# Designing a minibinder for an Actinomycetes Nudix hydrolase

The target is a Nudix hydrolase domain-containing protein from Actinomycetes.

Target sequence: MPRDAAKVACYVVHEGHLLVFTHDEMPMTVTGVQIPAGSVEPGESPEDAAVRELFEETGRHGQVVRCLGIQRYDLRPTRDEVAVRHYFQMRMTAADVAERWTAGESNPSHSGAGTSWTCWWIPLTDAHVLAAGFGALLGSMLAGNTAR

Starting binder: SKEEFKEELLNILLKALEEGNEALYFIAHNYQVVEFGKNSLEFDAAYRSSGEERKKKIEKILSKLSAEQLKEIIEYVKSITPEEQKFMAKILAR

Predicted starting complex, target first:
């Protein structure tokens, strides 16, 4: 049986816009448009992981507004695991939708060249551009309710 | 012809998934989303299905594309380097 791997994905929303990033070293046509995401660490709640991943990937602080639900991704045969991704609506401290900034690894000496990305805000009407199914629960968020 | 391009791309995508090359599968769909403004949710739904259901869902997605769009995706996918595939694989692991 494959192992479940707990993951989080962060819909950070402000003034009708969604916080996104792209990788500076690869074309958007390869990577798509990303949102803060990552694995839940041992002993960590999914909510705490979401706040941590937002900070690690953008340098910005935020908080969970609500959980939108879970999506499962069977990663076999590539990996012997099932990703259990928790999606959160989030709020960022001191958000400004006109802002664009560069983020990267918190320890640059171990990051290697080309591990940086650019964060900015897209209108929610453009959120269909999110890569790899990260948009899966956008509809639930926009309806104002969870899995109804 | 459009049908020939559709069949070629379908086979490329199904083979990628059979071989565990999900990075290539998602690169093909990221291209459609970015360049043609397509909705990423259909691609996710197809990925999470399996067998004949998955094939049917992918066929439906590809049927919405023009022959020129299908050809463009095929050419793009064939141009993808091992480095680009590895990078996308790391993103999928997040």
């Amino acid at each position: 049986m494959p192992r479940d791997a707990a993951k989080v994905a962060c819909y950070v929303v402000h003034e009708g816009h969604l916080l996104v990033f792209t990788h500076d070293e690869m074309p958007m046509t390869v990577t798509g448009v990303q949102i803060p995401a990552g694995s839940v660490e041992p002993g960590e709640s999914p909510e705490d992981a979401a706040v941590r991943e937002l900070f690690e990937e953008t340098g910005r602080h935020g908080q969970v507004v609500r959980c939108l639900g879970i999506q499962r991704y069977d990663l076999r045969p590539t990996r012997d695991e099932v990703a259990v991704r928790h999606y959160f609506q989030m709020r960022m401290t001191a958000a400004d939708v006109a802002e664009r900034w560069t983020a990267g690894e918190s320890n640059p000496s171990h990051s290697g060249a080309g591990t940086s990305w650019t964060c900015w805000w897209i209108p929610l009407t453009d959120a269909h551009v999110l890569a790899a199914g990260f948009g899966a629960l956008l509809g639930s968020m926009l309806a104002g309710n969870t899995a109804r | 012809s459009k049908e020939e391009f559709k069949e070629e791309l379908l086979n490329i995508l199904l083979k990628a998934l059979e071989e565990g090359n999900e990075a290539l599968y998602f690169i093909a769909h990221n291209y459609q989303v970015v360049e043609f403004g397509k909705n990423s949710l259909e691609f996710d739904a197809a990925y999470r299905s399996s067998g004949e259901e998955r094939k049917k869902k992918i066929e439906k997605i590809l049927s919405k594309l023009s022959a020129e769009q299908l050809k463009e995706i095929i050419e793009y996918v064939k141009s993808i380097t091992p480095e680009e595939q590895k990078f996308m694989a790391k993103i999928l692991a997040r």

All structures and binding outcomes here are computational predictions, and none has been measured.

## The binder's helix 3, tail and helix 1

Trial 1 swaps binder leucine 41 to phenylalanine, and the design ranks level with the parent sequence, the best design so far. Leu41, in helix 3, rests against target Gly135, whereas the ring reaches target His128 and Leu138. One hydrophobic contact seems to substitute for another.

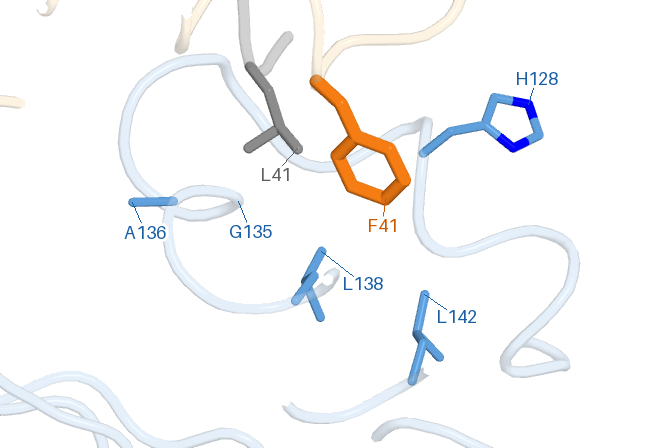
Leucine 41 to phenylalanine near target His128, Gly135 and Leu138, with the old side chain gray, the new one orange and target residues blue. Here and below, any dashes link polar atoms that lie close in one sampled model; the discussion ignores those that don't recur across predictions.

In trial 2, changing binder arginine 94 to tyrosine is computed to be unfavorable. This C-terminal arginine forms a salt bridge with target Glu57 and hydrogen bonds with target Gln34 and the backbone of Ile35, Ala37 and Arg85. Tyrosine only grazes target Lys7 and Gly38, probably because a rigid, neutral ring cannot replace a charged group that donates hydrogen bonds in several directions.

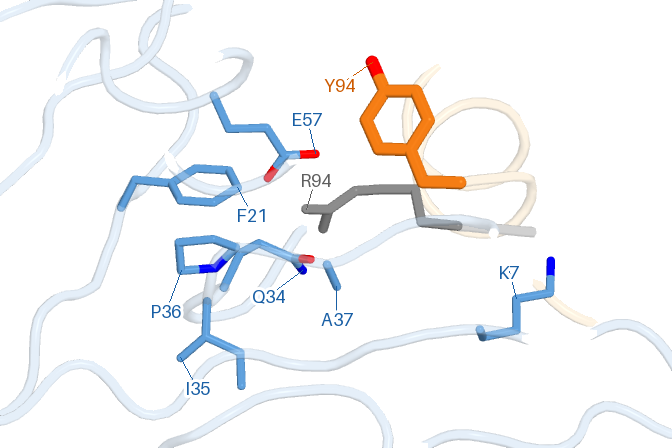
Arginine 94 to tyrosine, with target Lys7, Gln34, Ile35, Ala37 and Glu57.

Trial 3 takes binder leucine 17 to tyrosine and leaves predicted affinity about the same. From helix 1, leucine makes no lasting contact with the target, while tyrosine reaches target Pro77. Aromatic rings often pair well with proline, but this pairing brings no evident gain.

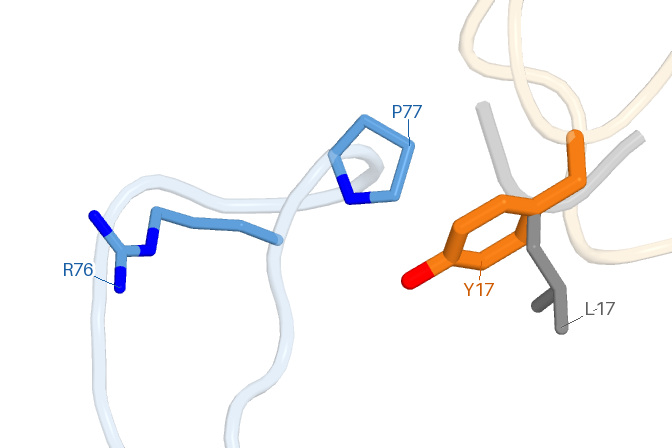
Leucine 17 to tyrosine beside target Arg76 and Pro77.

Binder leucine 41 to methionine, in trial 4, scores on a par with the parent sequence. The flexible chain keeps the contact with target Gly135 and extends to Ala136, apparently adding little.

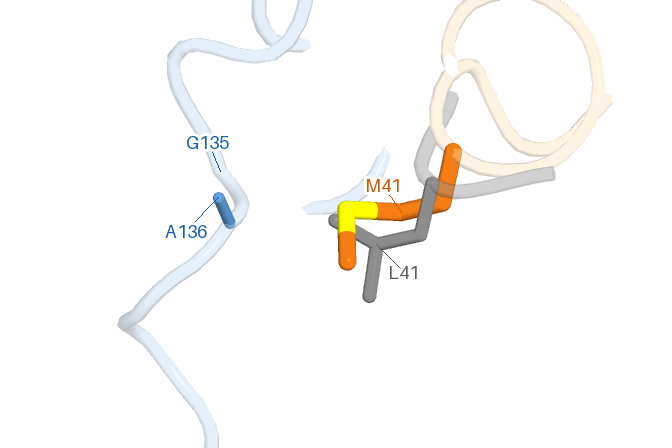
Leucine 41 to methionine beside target Gly135 and Ala136.

## Where binder helices 2 and 6 meet the target

Trial 5 swaps binder methionine 88 to tryptophan, which ranks far worse. Met88, in helix 6, lies against target Thr31. Tryptophan keeps that contact and adds target Ala131 and Ala132, but binder Phe26 loses target Ala132 and binder Glu35 loses target Thr29. The bulky ring may be displacing its neighbors.

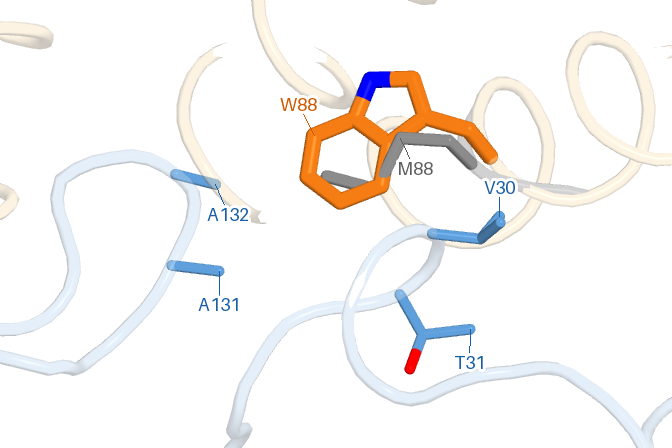
Methionine 88 to tryptophan among target Val30, Thr31, Ala131 and Ala132.

Trial 6, binder phenylalanine 26 to histidine, is expected to enhance affinity. In helix 2, the phenyl ring leans on target Ala132, whereas histidine hydrogen bonds to target Tyr73. Its ring nitrogens offer polar chemistry that phenylalanine lacks, which may explain the gain. Binder Leu92 now covers target Ala132, and binder Asn39 meets target His128.

The hydrogen bond from binder Arg48 to target Gln71 disappears, but it also does so in trials 2, 3 and 5, so it says little about the outcome. The His26 design becomes the parent sequence.

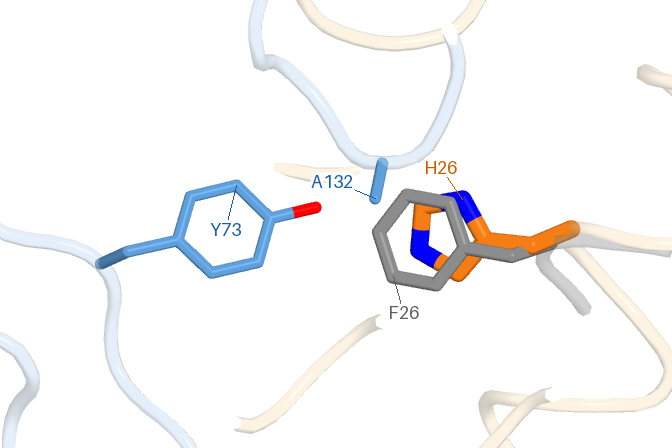
Phenylalanine 26 to histidine, with target Tyr73 and Ala132.

With binder methionine 88 to lysine, trial 7 scores far below the new parent sequence. Methionine's packing on target Thr31 gives way to a hydrogen bond with that residue's backbone and a contact with target Val30. Binder Asn30 also loses touch with target Gly32. Sheltering a charge from water is costly, and the new bond probably cannot repay that cost.

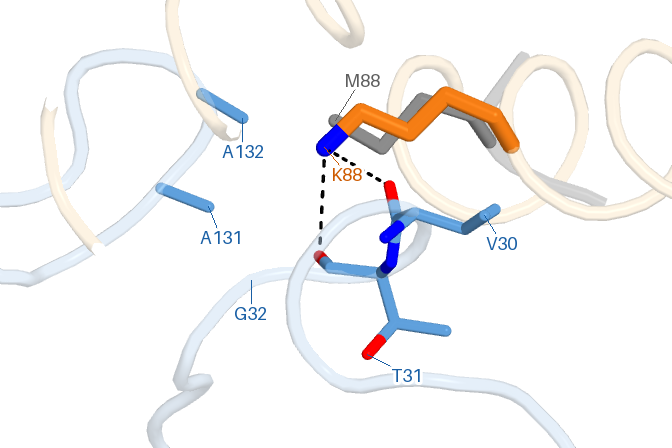
Methionine 88 to lysine near target Val30, Thr31 and Gly32.

In trial 8, binder isoleucine 91 to alanine is expected to reduce affinity. Isoleucine, a turn further along helix 6, fits against target Thr31 and Gln34. Alanine's methyl group only brushes Gln34, suggesting that this spot needs more hydrophobic bulk.

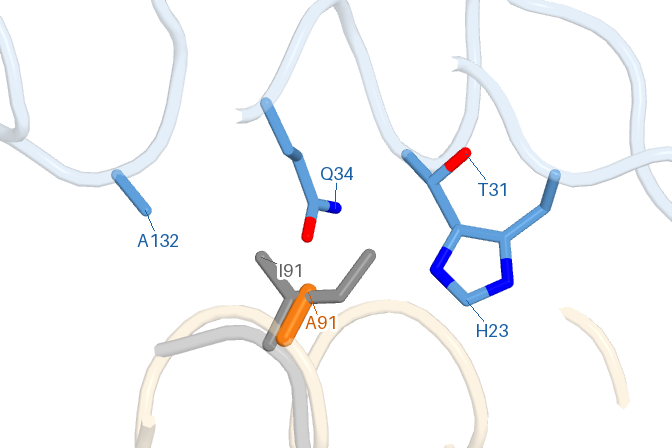
Isoleucine 91 to alanine, with target His23, Thr31 and Gln34.

Trial 9 changes binder glutamate 84 to glutamine and is computed to be neutral. Both side chains lie against target Met26 and Val30 from helix 6. Their shared shape likely matters more to these nonpolar partners than the charge does.

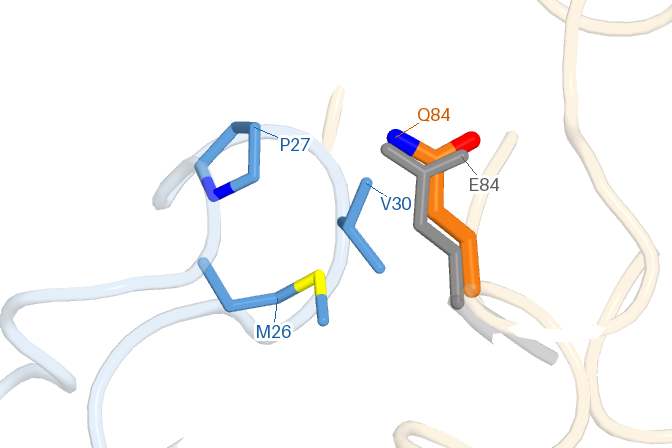
Glutamate 84 to glutamine beside target Met26, Pro27 and Val30.

Binder asparagine 30 to serine ranks worse in trial 10. From helix 2, asparagine hydrogen bonds to the backbone of target Val30 and nestles against Gly32. Serine bonds to the Gly32 backbone instead. It is still polar, but seems too short to reproduce the amide's fit.

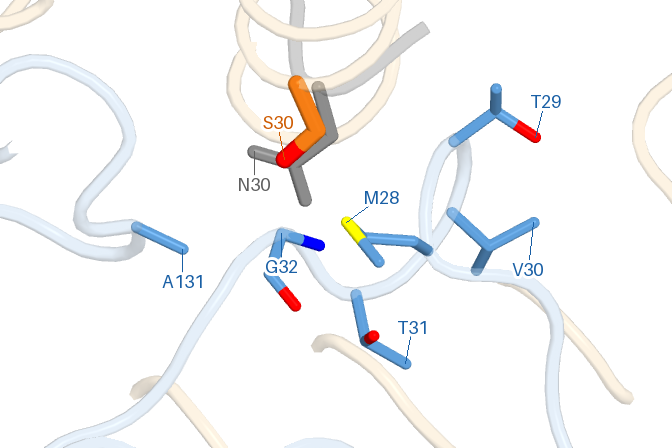
Asparagine 30 to serine, with target Val30, Thr31 and Gly32.

## Around target Gly135 and Arg79

Trial 11 swaps binder leucine 41 to glutamine, with no appreciable change in rank. A hydrogen bond to the backbone of target Gly135 replaces leucine's packing there, so a polar side chain appears equally acceptable.

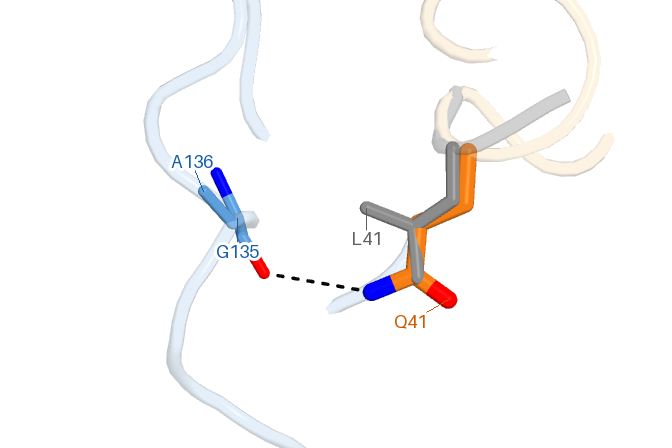
Leucine 41 to glutamine beside target Gly135 and Ala136.

Trial 12 repeats binder leucine 41 to methionine, now alongside His26, and again scores about the same as the parent sequence. This time the contact with target Gly135 goes and nothing stable replaces it. Taken together, the swaps at position 41 suggest that it contributes little.

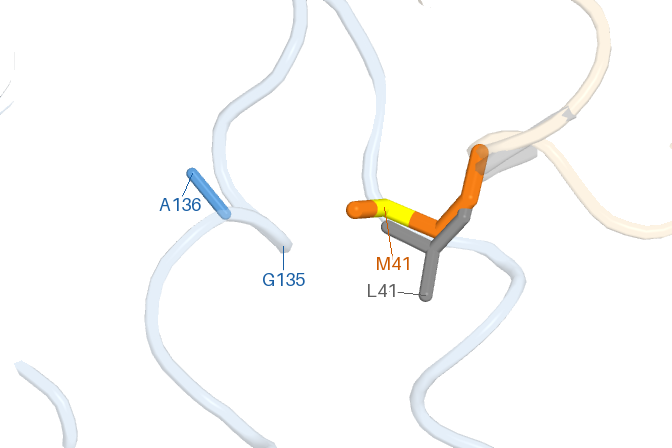
Leucine 41 to methionine, with target Gly135 and Ala136.

In trial 13, binder alanine 93 to tyrosine leaves expected affinity essentially unchanged. At the end of helix 6, both residues touch target Arg79 and use their backbone to hydrogen bond with target Lys7. The ring also reaches target Leu75 and Thr78, so the loop there seems to accommodate bulk without rewarding it.

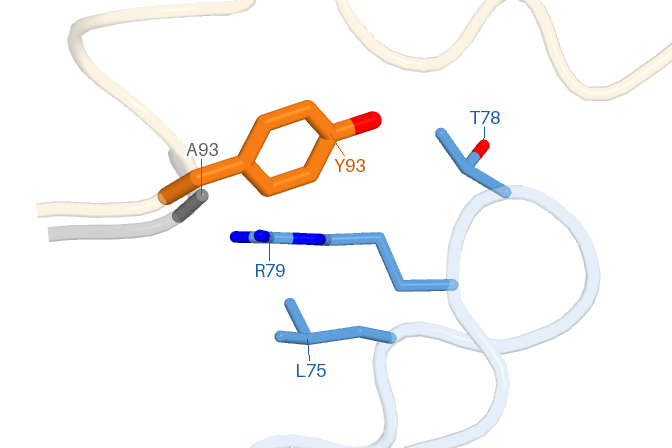
Alanine 93 to tyrosine beside target Leu75, Thr78 and Arg79.

## Binder helix 2 and the surface near target Thr31

Trial 14, binder histidine 29 to glutamine, is computed to be favorable. Neither side chain holds a contact with the target from this position in helix 2, and binder Tyr47 loses a hydrogen bond to the backbone of target Asp74. The contacts do not explain the gain. Gln29 joins His26 in the parent sequence.

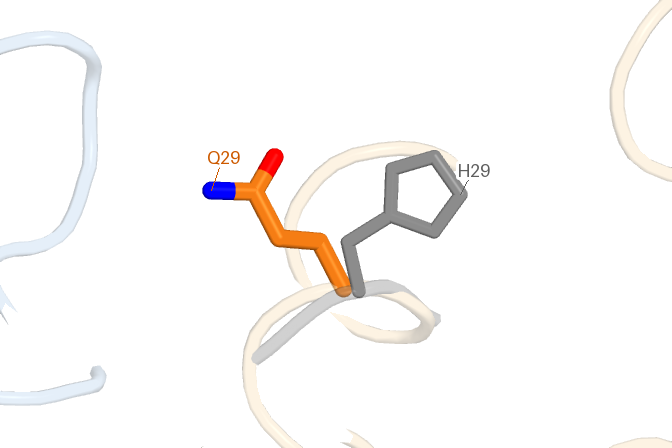
Histidine 29 to glutamine, with no target residue near enough to draw.

Trial 15 swaps binder methionine 88 to lysine in this updated sequence, and the design ranks far worse. Lysine keeps methionine's packing on target Thr31, bonds to its backbone and touches target Val30. However, binder Asn30 and Leu92 lose their hydrogen bonds to the backbone of target Thr31 and Arg85, respectively. As with tryptophan and the earlier lysine, new local contacts come with losses elsewhere, suggesting a site with little tolerance for bulk or charge.

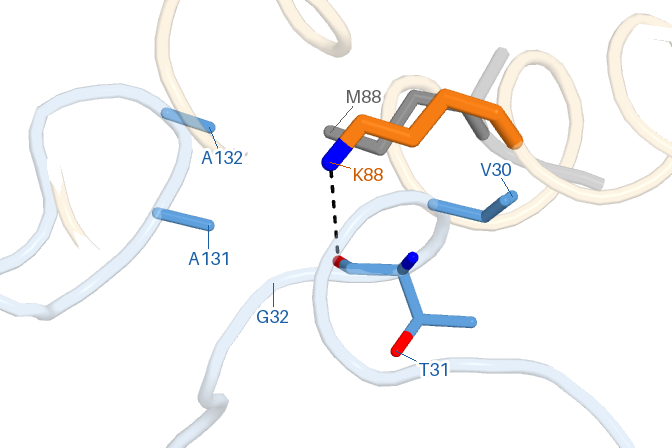
Methionine 88 to lysine among target Val30, Thr31, Gly32, Ala131 and Ala132.

## What this target wants

The best design carries phenylalanine 26 to histidine and histidine 29 to glutamine. It ranks better than the starting binder, and its interface is predicted with confidence.

Final binder: SKEEFKEELLNILLKALEEGNEALYHIAQNYQVVEFGKNSLEFDAAYRSSGEERKKKIEKILSKLSAEQLKEIIEYVKSITPEEQKFMAKILAR

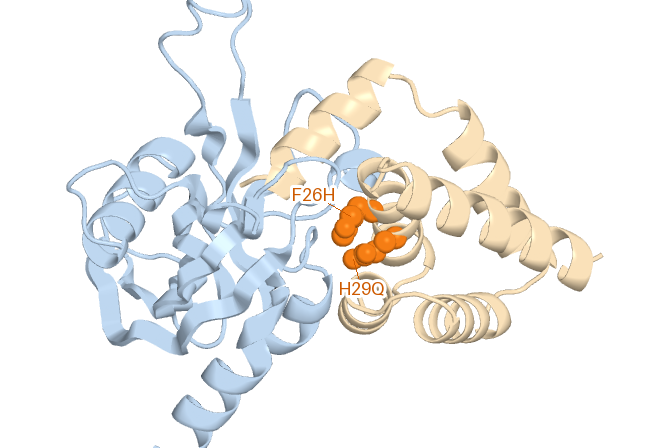
The final complex, with the target pale blue, the binder pale orange and the side chains that differ from the start as orange spheres.

The predictions favor a close fit around target Val30, Thr31, Gly32 and Gln34. On the binder, that means flexible, uncharged methionine at 88, a substantial hydrophobic side chain such as isoleucine at 91, and asparagine at 30 to reach the target's backbone. They also favor arginine at 94 for target Glu57 and its polar surroundings, histidine at 26 for target Tyr73, and glutamine at 29 for reasons that remain unclear.

Binder Val34, Tyr76 and Phe87 pack against the target's Met26 to Thr31 stretch, and binder Ser40 bonds to the target backbone at His128 and Leu130, though no swap tests them. Binder positions 17, 41, 84 and 93 accept the swaps tried, without predicted benefit.

The changes to avoid, according to these predictions, are shortening binder residue 30 or 91, trading away the charged arginine at 94 for an aromatic ring and, above all, putting a large ring or a positive charge at 88.